Side-chain preferences of a nanobody designed against a Streptomyces PRC-barrel domain protein

Target, from a Streptomyces PRC-barrel domain-containing protein: MTYRAGVWVFDRASGRVGKVLRDGEGPDRVLIMSASGIAWQAEAVGLRLATPAERASADDGRVEG

Starting binder, a nanobody (VHH) of 124 residues: QVQLQESGGGLVQAGGSLRLSCAASGRTSSTYQMGWFRQAPGKEREFVATVLLSDGLMVYADFVKGRFTLSRDNAKNMVYLQMNSLKPEDTAVYYCGASANKLLVIPERYYDYWGQGTQVTVSS

This is the structural model for those sequences.
Amino acid sequence: MTYRAGVWVFDRASGRVGKVLRDGEGPDRVLIMSASGIAWQAEAVGLRLATPAERASADDGRVEG
Amino acid sequence: QVQLQESGGGLVQAGGSLRLSCAASGRTSSTYQMGWFRQAPGKEREFVATVLLSDGLMVYADFVKGRFTLSRDNAKNMVYLQMNSLKPEDTAVYYCGASANKLLVIPERYYDYWGQGTQVTVSS
Repeated sequence: MTYRAGVWVFDRASGRVGKVLRDGEGPDRVLIMSASGIAWQAEAVGLRLATPAERASADDGRVEG
Repeated sequence: QVQLQESGGGLVQAGGSLRLSCAASGRTSSTYQMGWFRQAPGKEREFVATVLLSDGLMVYADFVKGRFTLSRDNAKNMVYLQMNSLKPEDTAVYYCGASANKLLVIPERYYDYWGQGTQVTVSS
């Protein structure tokens, strides 16, 4: 499954919500950025579209650490 | 702890190119990413590009649009910003920043160390 840049997704592996920036390193990877400006790479298979509620609370989706 | 030294700035005509360098020294073992920001007079410091030093994963600001290329030389603790197709609006002081975050971070508040900056001036 391929996601366009700008689409909000939920990453099942990390439990995080963020916006797709671009394809990640390799064919099955996606680069995602939280509302707080932290970016991470996720497996495309583990993503789904964020719900309206999740998207509405995206400012709370920051990555700890 | 960590010292950053930028170089490569200068005066160039619009359409020209410059290559900025940033050398990291000191206690670099806990520095996981290095990036570039810029600040024009009267403006806030603006994100340009960053790279995770472990795997080379990179993010660029939207305004870059393929004109700038970030690269690294791990053996020398260096990152470089190749700046092509320069425009007068690229005129700014360019700063190298370093972060202990293991994930890519874009806002300047996540960067722990900064260089003194190098001036880039693009004339029309």

The site centres on target residues Met33 to Gln41, where a short loop at Ala35 and Ser36 leads into a strand. In the starting design, the binder's CDR3 loop pairs with this strand through backbone hydrogen bonds, from Leu104 to target Ala39 and from Ile106 to target Gly37. Binder Leu103 and Tyr110 pack against target Ile38, Leu104 against Ala39, Ile106 against Met33 and Pro107 against Gly37, while Arg109 hydrogen-bonds to the backbone of Ser36. From CDR2, Leu57 rests on target Glu25 and Gln41, and Met58 makes a backbone hydrogen bond to target Arg22.

All structures and binding outcomes described here are computed, and none is measured experimentally. Mutations are always in the binder, and numbering runs sequentially along each chain, without an antibody scheme. Each variant is made from and compared with the working design, the best so far.

1. Mutating Pro107 to Arg reduces predicted binding. Proline lies against target Gly37, whereas the arginine variant cannot be placed reliably on the target. The proline ring may help shape CDR3 in this particular sequence, and the starting design is kept.

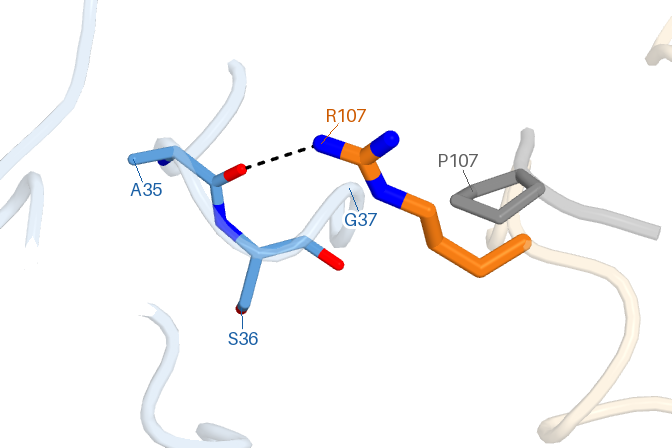
Pro107 to Arg beside target Ala35, Ser36 and Gly37, with the old side chain gray, the new one orange and target residues blue. Only one of the repeated predictions is pictured each time, with dashes for its possible hydrogen bonds; only those that persist from model to model count as bonds in the text.

2. With Leu103 to Glu, predicted affinity rises. Glutamate keeps the packing that leucine makes on target Ile38 and adds a salt bridge to target Arg16. It probably suits this spot because its methylene groups cover the hydrophobic neighbour while its carboxylate meets the positive one. This variant becomes the working design.

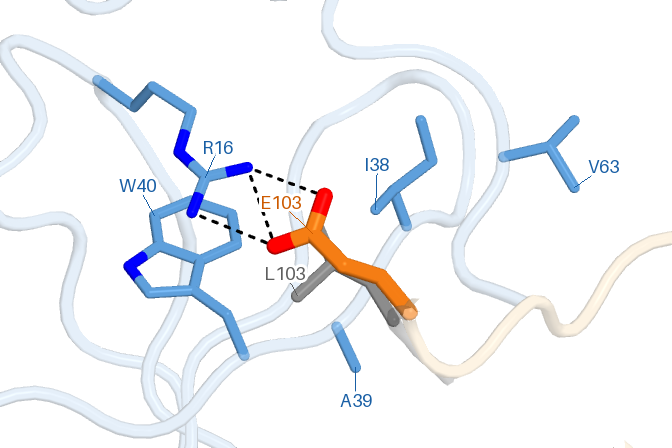
Leu103 to Glu among target Arg16, Ile38, Ala39, Trp40 and Val63.

3. Met58 to Gln, combined with Leu104 to Asp, ranks lower and is set aside. The original residues engage target Arg22 and Ala39, respectively, but the variant yields no dependable complex. Burying a charge where leucine covers alanine could be costly, although the two mutations cannot be judged separately.

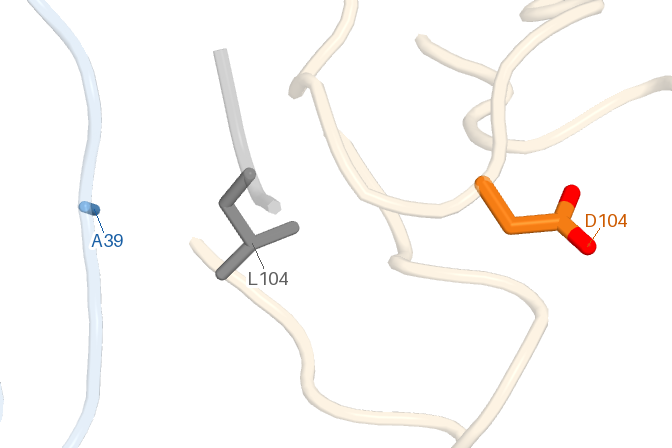
Leu104 to Asp near target Ala39, with the variant superimposed on the earlier design's pose.

4. Met58 to Thr with Pro107 to Arg is predicted to bind far better, and both enter the working design. Thr58 preserves the backbone hydrogen bond to target Arg22. Arg107 still contacts target Gly37, and also packs against Ser36 and hydrogen-bonds to the Ala35 backbone. Elsewhere, binder Ile106 gains packing on target Gly37 and Tyr110 regains it on Ile38, while binder Val59 loses contact with target Leu21. Since Arg107 alone is unfavourable in variant 1, any benefit from it seems to depend on Thr58, Glu103 or both.

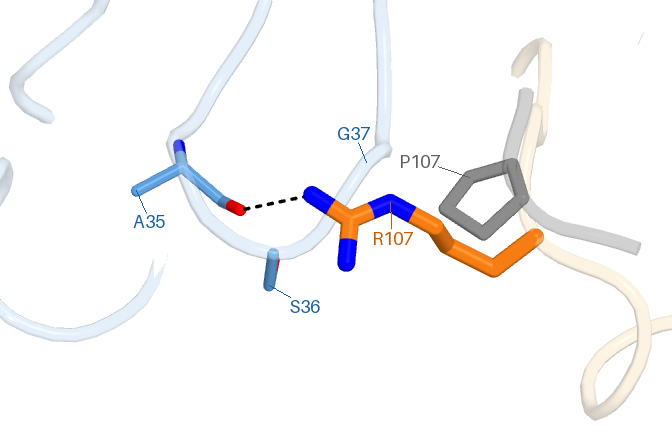
Pro107 to Arg alongside target Ala35, Ser36 and Gly37.

5. When Leu104 to His accompanies Arg109 to Lys, predicted affinity falls sharply, and neither is kept. No trustworthy binding geometry emerges, so the fate of their contacts with target Ala39 and Ser36 is unknown. A polar ring may replace leucine poorly, but the lysine could also contribute.

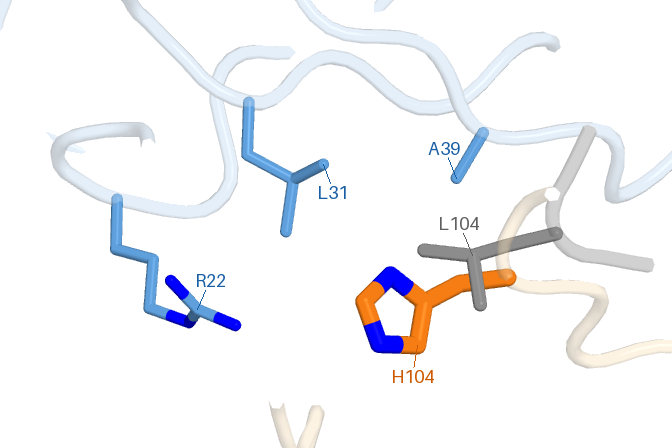
Leu104 to His near target Arg22, Leu31 and Ala39.

6. Ile106 to Val and Arg109 to His together improve predicted binding and are carried forward. The smaller valine retains isoleucine's packing on target Met33 and Gly37 and its backbone pairing with Gly37. His109 gives up arginine's hydrogen bond to the target Ser36 backbone and makes no persistent contact, though binder Tyr110 bonds to that backbone in this design. These contacts do not explain the gain.

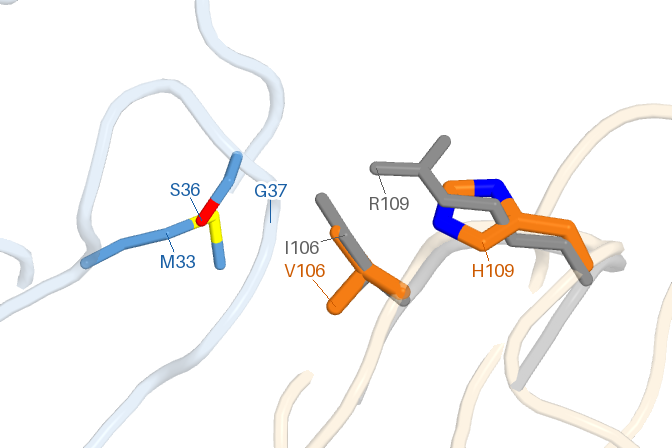
Ile106 to Val and Arg109 to His with target Met33, Ser36 and Gly37.

7. Val105 to Asn ranks far lower, so valine stays. Both side chains only graze target Gly37 and Ile38, and binder Val59 even recovers its contact with target Leu21. The cause may therefore lie within the binder, where valine could support the extended backbone between residues 104 and 106.

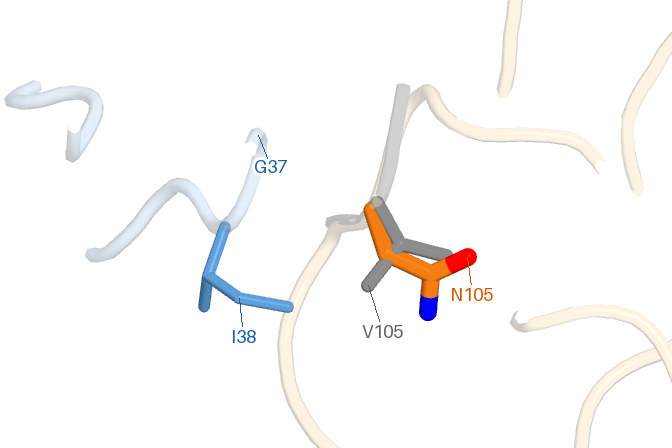
Val105 to Asn next to target Gly37 and Ile38.

8. Thr31 to Ile with Leu104 to Ile leaves predicted binding essentially unchanged, and the working design stands. Residue 31, in CDR1, has no lasting target contact in either form. Ile104 reproduces leucine's packing and backbone bond with target Ala39, suggesting that either aliphatic isomer fits.

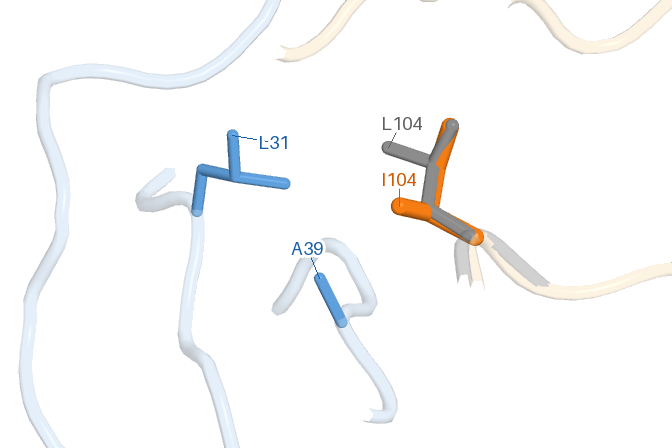
Leu104 to Ile beside target Leu31 and Ala39.

9. Val105 to Ile greatly reduces predicted binding and is discarded. Isoleucine, like valine, makes only marginal contact with target Gly37 and Ile38, so the interface offers no explanation. Because a hydrophobic, beta-branched replacement fares poorly, as asparagine does, the loop may need valine's particular size and shape.

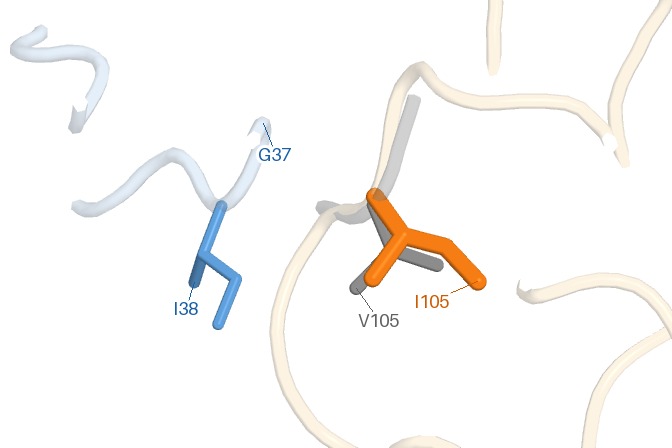
Val105 to Ile next to target Gly37 and Ile38.

10. The variant carrying Glu103 to Arg and Tyr110 to Asn is predicted to bind far worse and is not adopted. In the working design both positions pack on target Ile38, with Glu103 bridging to Arg16 and Tyr110 bonding to Ser36. The variant's placement is uncertain, but repulsion from Arg16 and loss of the aromatic ring are both plausible causes.

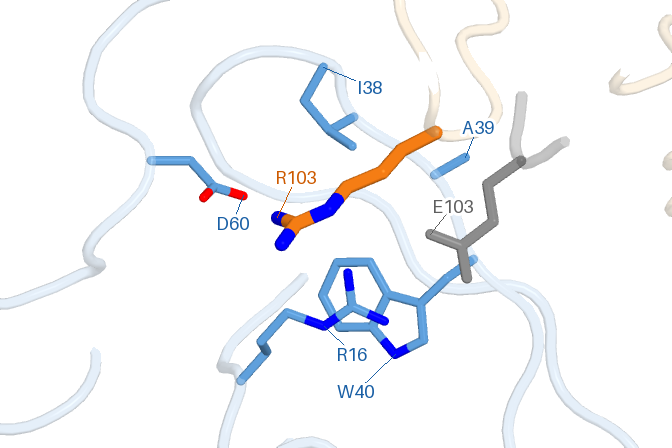
Glu103 to Arg among target Arg16, Ile38, Ala39, Trp40 and Asp60.

11. Ala100 to Lys plus Leu104 to Ile ranks about level with the working design, which is retained. Neither alanine nor lysine at 100 engages the target consistently, and Ile104 again keeps both interactions with target Ala39. The added charge is presumably tolerated because it lies outside the contact surface.

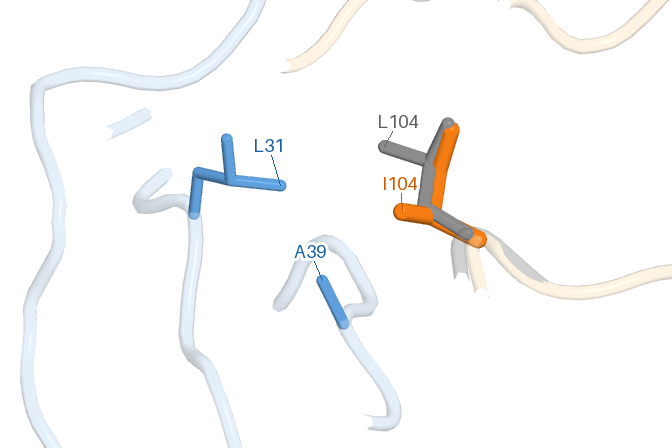
Leu104 to Ile with target Leu31 and Ala39.

12. After Leu57 to Ile and Leu104 to Ile, predicted affinity is about the same, and neither is taken up. Ile57 rests on target Glu25 and Gln41 as leucine does, and Ile104 holds target Ala39 as before. Binder Val59 picks up packing on target Leu21, with no evident net benefit.

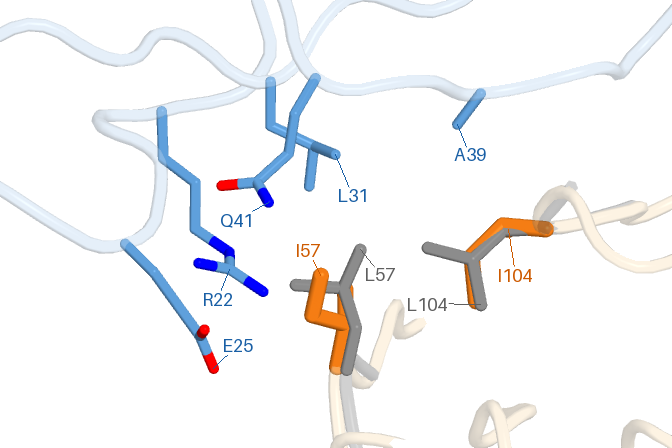
Leu57 to Ile and Leu104 to Ile with target Arg22, Glu25, Leu31, Ala39 and Gln41.

13. Pairing Glu103 to Tyr with Tyr110 to Leu makes predicted affinity fall steeply, so the working design remains. The complex is too uncertain for new contacts to be read. Chemically, tyrosine cannot replace the salt bridge to target Arg16, and leucine has no side-chain donor for the target Ser36 backbone; either deficit could matter.

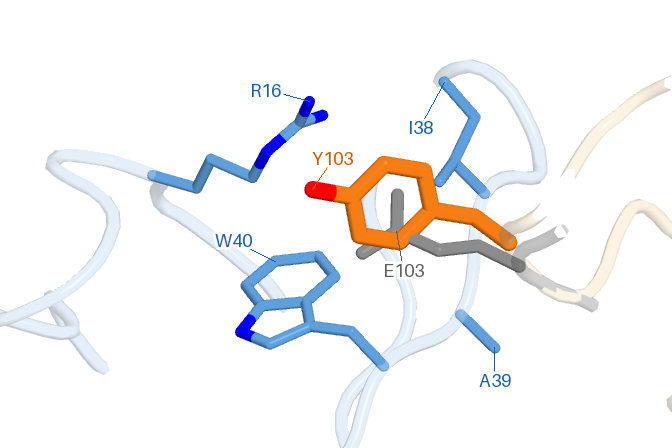
Glu103 to Tyr among target Arg16, Ile38, Ala39 and Trp40.

14. With Thr31 to Ile and Arg107 to Lys, predicted binding is effectively unchanged, and the mutations are not retained. Residue 31 still has no stable partner on the target. Lysine matches arginine's hydrogen bond to the target Ala35 backbone and its packing along Ser36 and Gly37, so either long, basic side chain appears to serve.

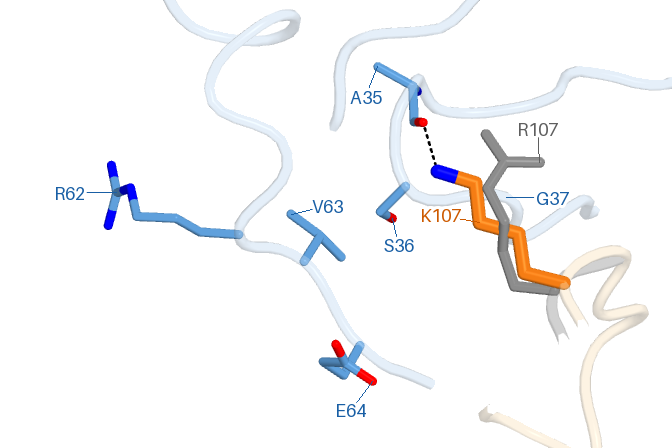
Arg107 to Lys near target Ala35 to Gly37 and Arg62 to Glu64.

15. Glu103 to Leu and Val106 to Ile, both returns to starting residues, together rank far lower and are dropped. Leu103 still packs on target Ile38 but has no salt bridge to Arg16, while Ile106 makes the same contacts as valine. The lost charge pair is the likeliest cause, given variant 2, although position 106 may share in the effect.

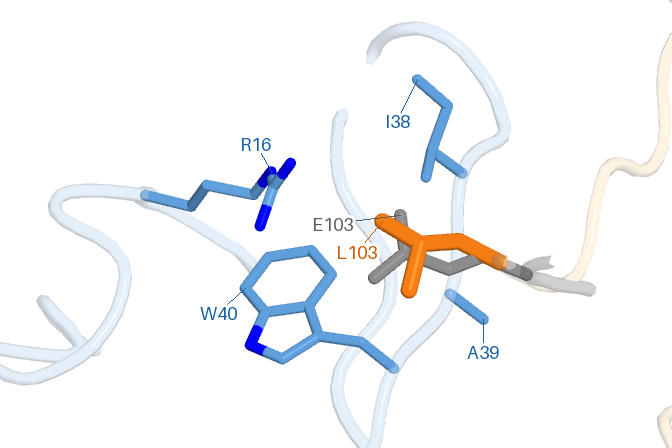
Glu103 to Leu among target Arg16, Ile38, Ala39 and Trp40.

16. Arg107 to Leu with Tyr110 to Asp is predicted to bind much worse and is rejected. The replaced residues hydrogen-bond to the target backbone at Ala35 and Ser36 and pack from Ser36 to Ile38, whereas the variant has no well-defined binding mode. Removing both side-chain donors and placing a charge near Ile38 may account for the decline.

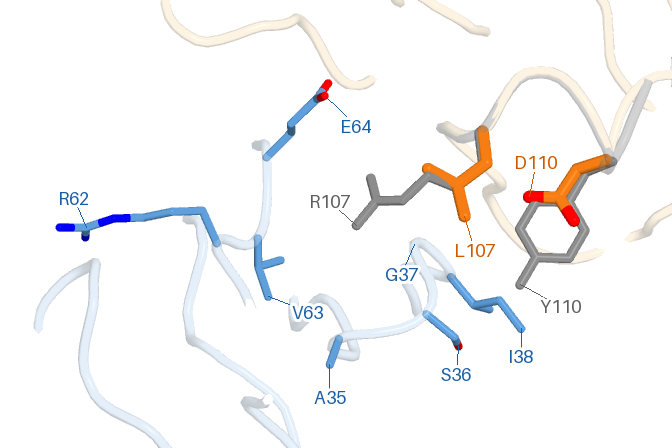
Arg107 to Leu and Tyr110 to Asp, overlaid on the earlier design's pose, with target Ala35 to Ile38 and Arg62 to Glu64.

The best design overall is variant 6, which is predicted to bind far better than the starting nanobody and has a confidently modelled interface. It carries Met58 to Thr, Leu103 to Glu, Ile106 to Val, Pro107 to Arg and Arg109 to His.

Final sequence: QVQLQESGGGLVQAGGSLRLSCAASGRTSSTYQMGWFRQAPGKEREFVATVLLSDGLTVYADFVKGRFTLSRDNAKNMVYLQMNSLKPEDTAVYYCGASANKELVVREHYYDYWGQGTQVTVSS

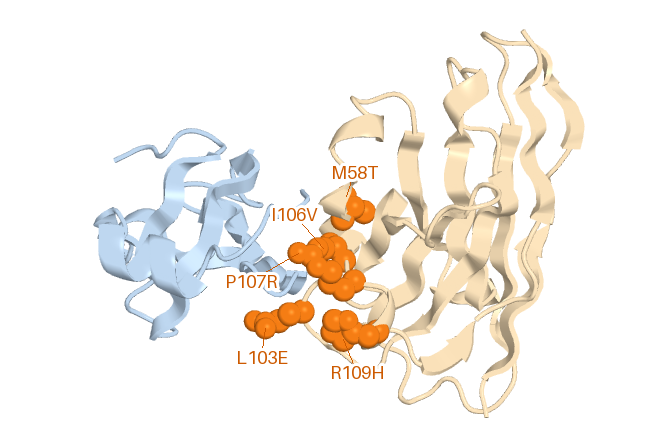
The whole final complex, with the target pale blue, the binder pale orange and side chains that differ from the start as orange spheres.

For this target, the predictions favour a CDR3 whose backbone pairs with target Gly37 and Ala39, using aliphatic residues: leucine or isoleucine at 104 over Ala39, and valine at 106 against Met33, though valine's advantage is seen only together with His109. The best-supported gain is glutamate at 103, which covers target Ile38 and pairs with Arg16. The target loop at Ala35 and Ser36 offers backbone acceptors, met by tyrosine at 110 and, with Thr58 and Glu103 present, by arginine or lysine at 107. In CDR2, leucine or isoleucine at 57 packs on target Glu25 and Gln41, while Thr58 maintains the bond to Arg22.

The predictions argue against replacing binder Val105, even with isoleucine, despite its slight contact with the target. They also disfavour losing the acid at 103, putting polar or charged residues at 104 and replacing Tyr110, although the last two cautions rest entirely on paired mutations.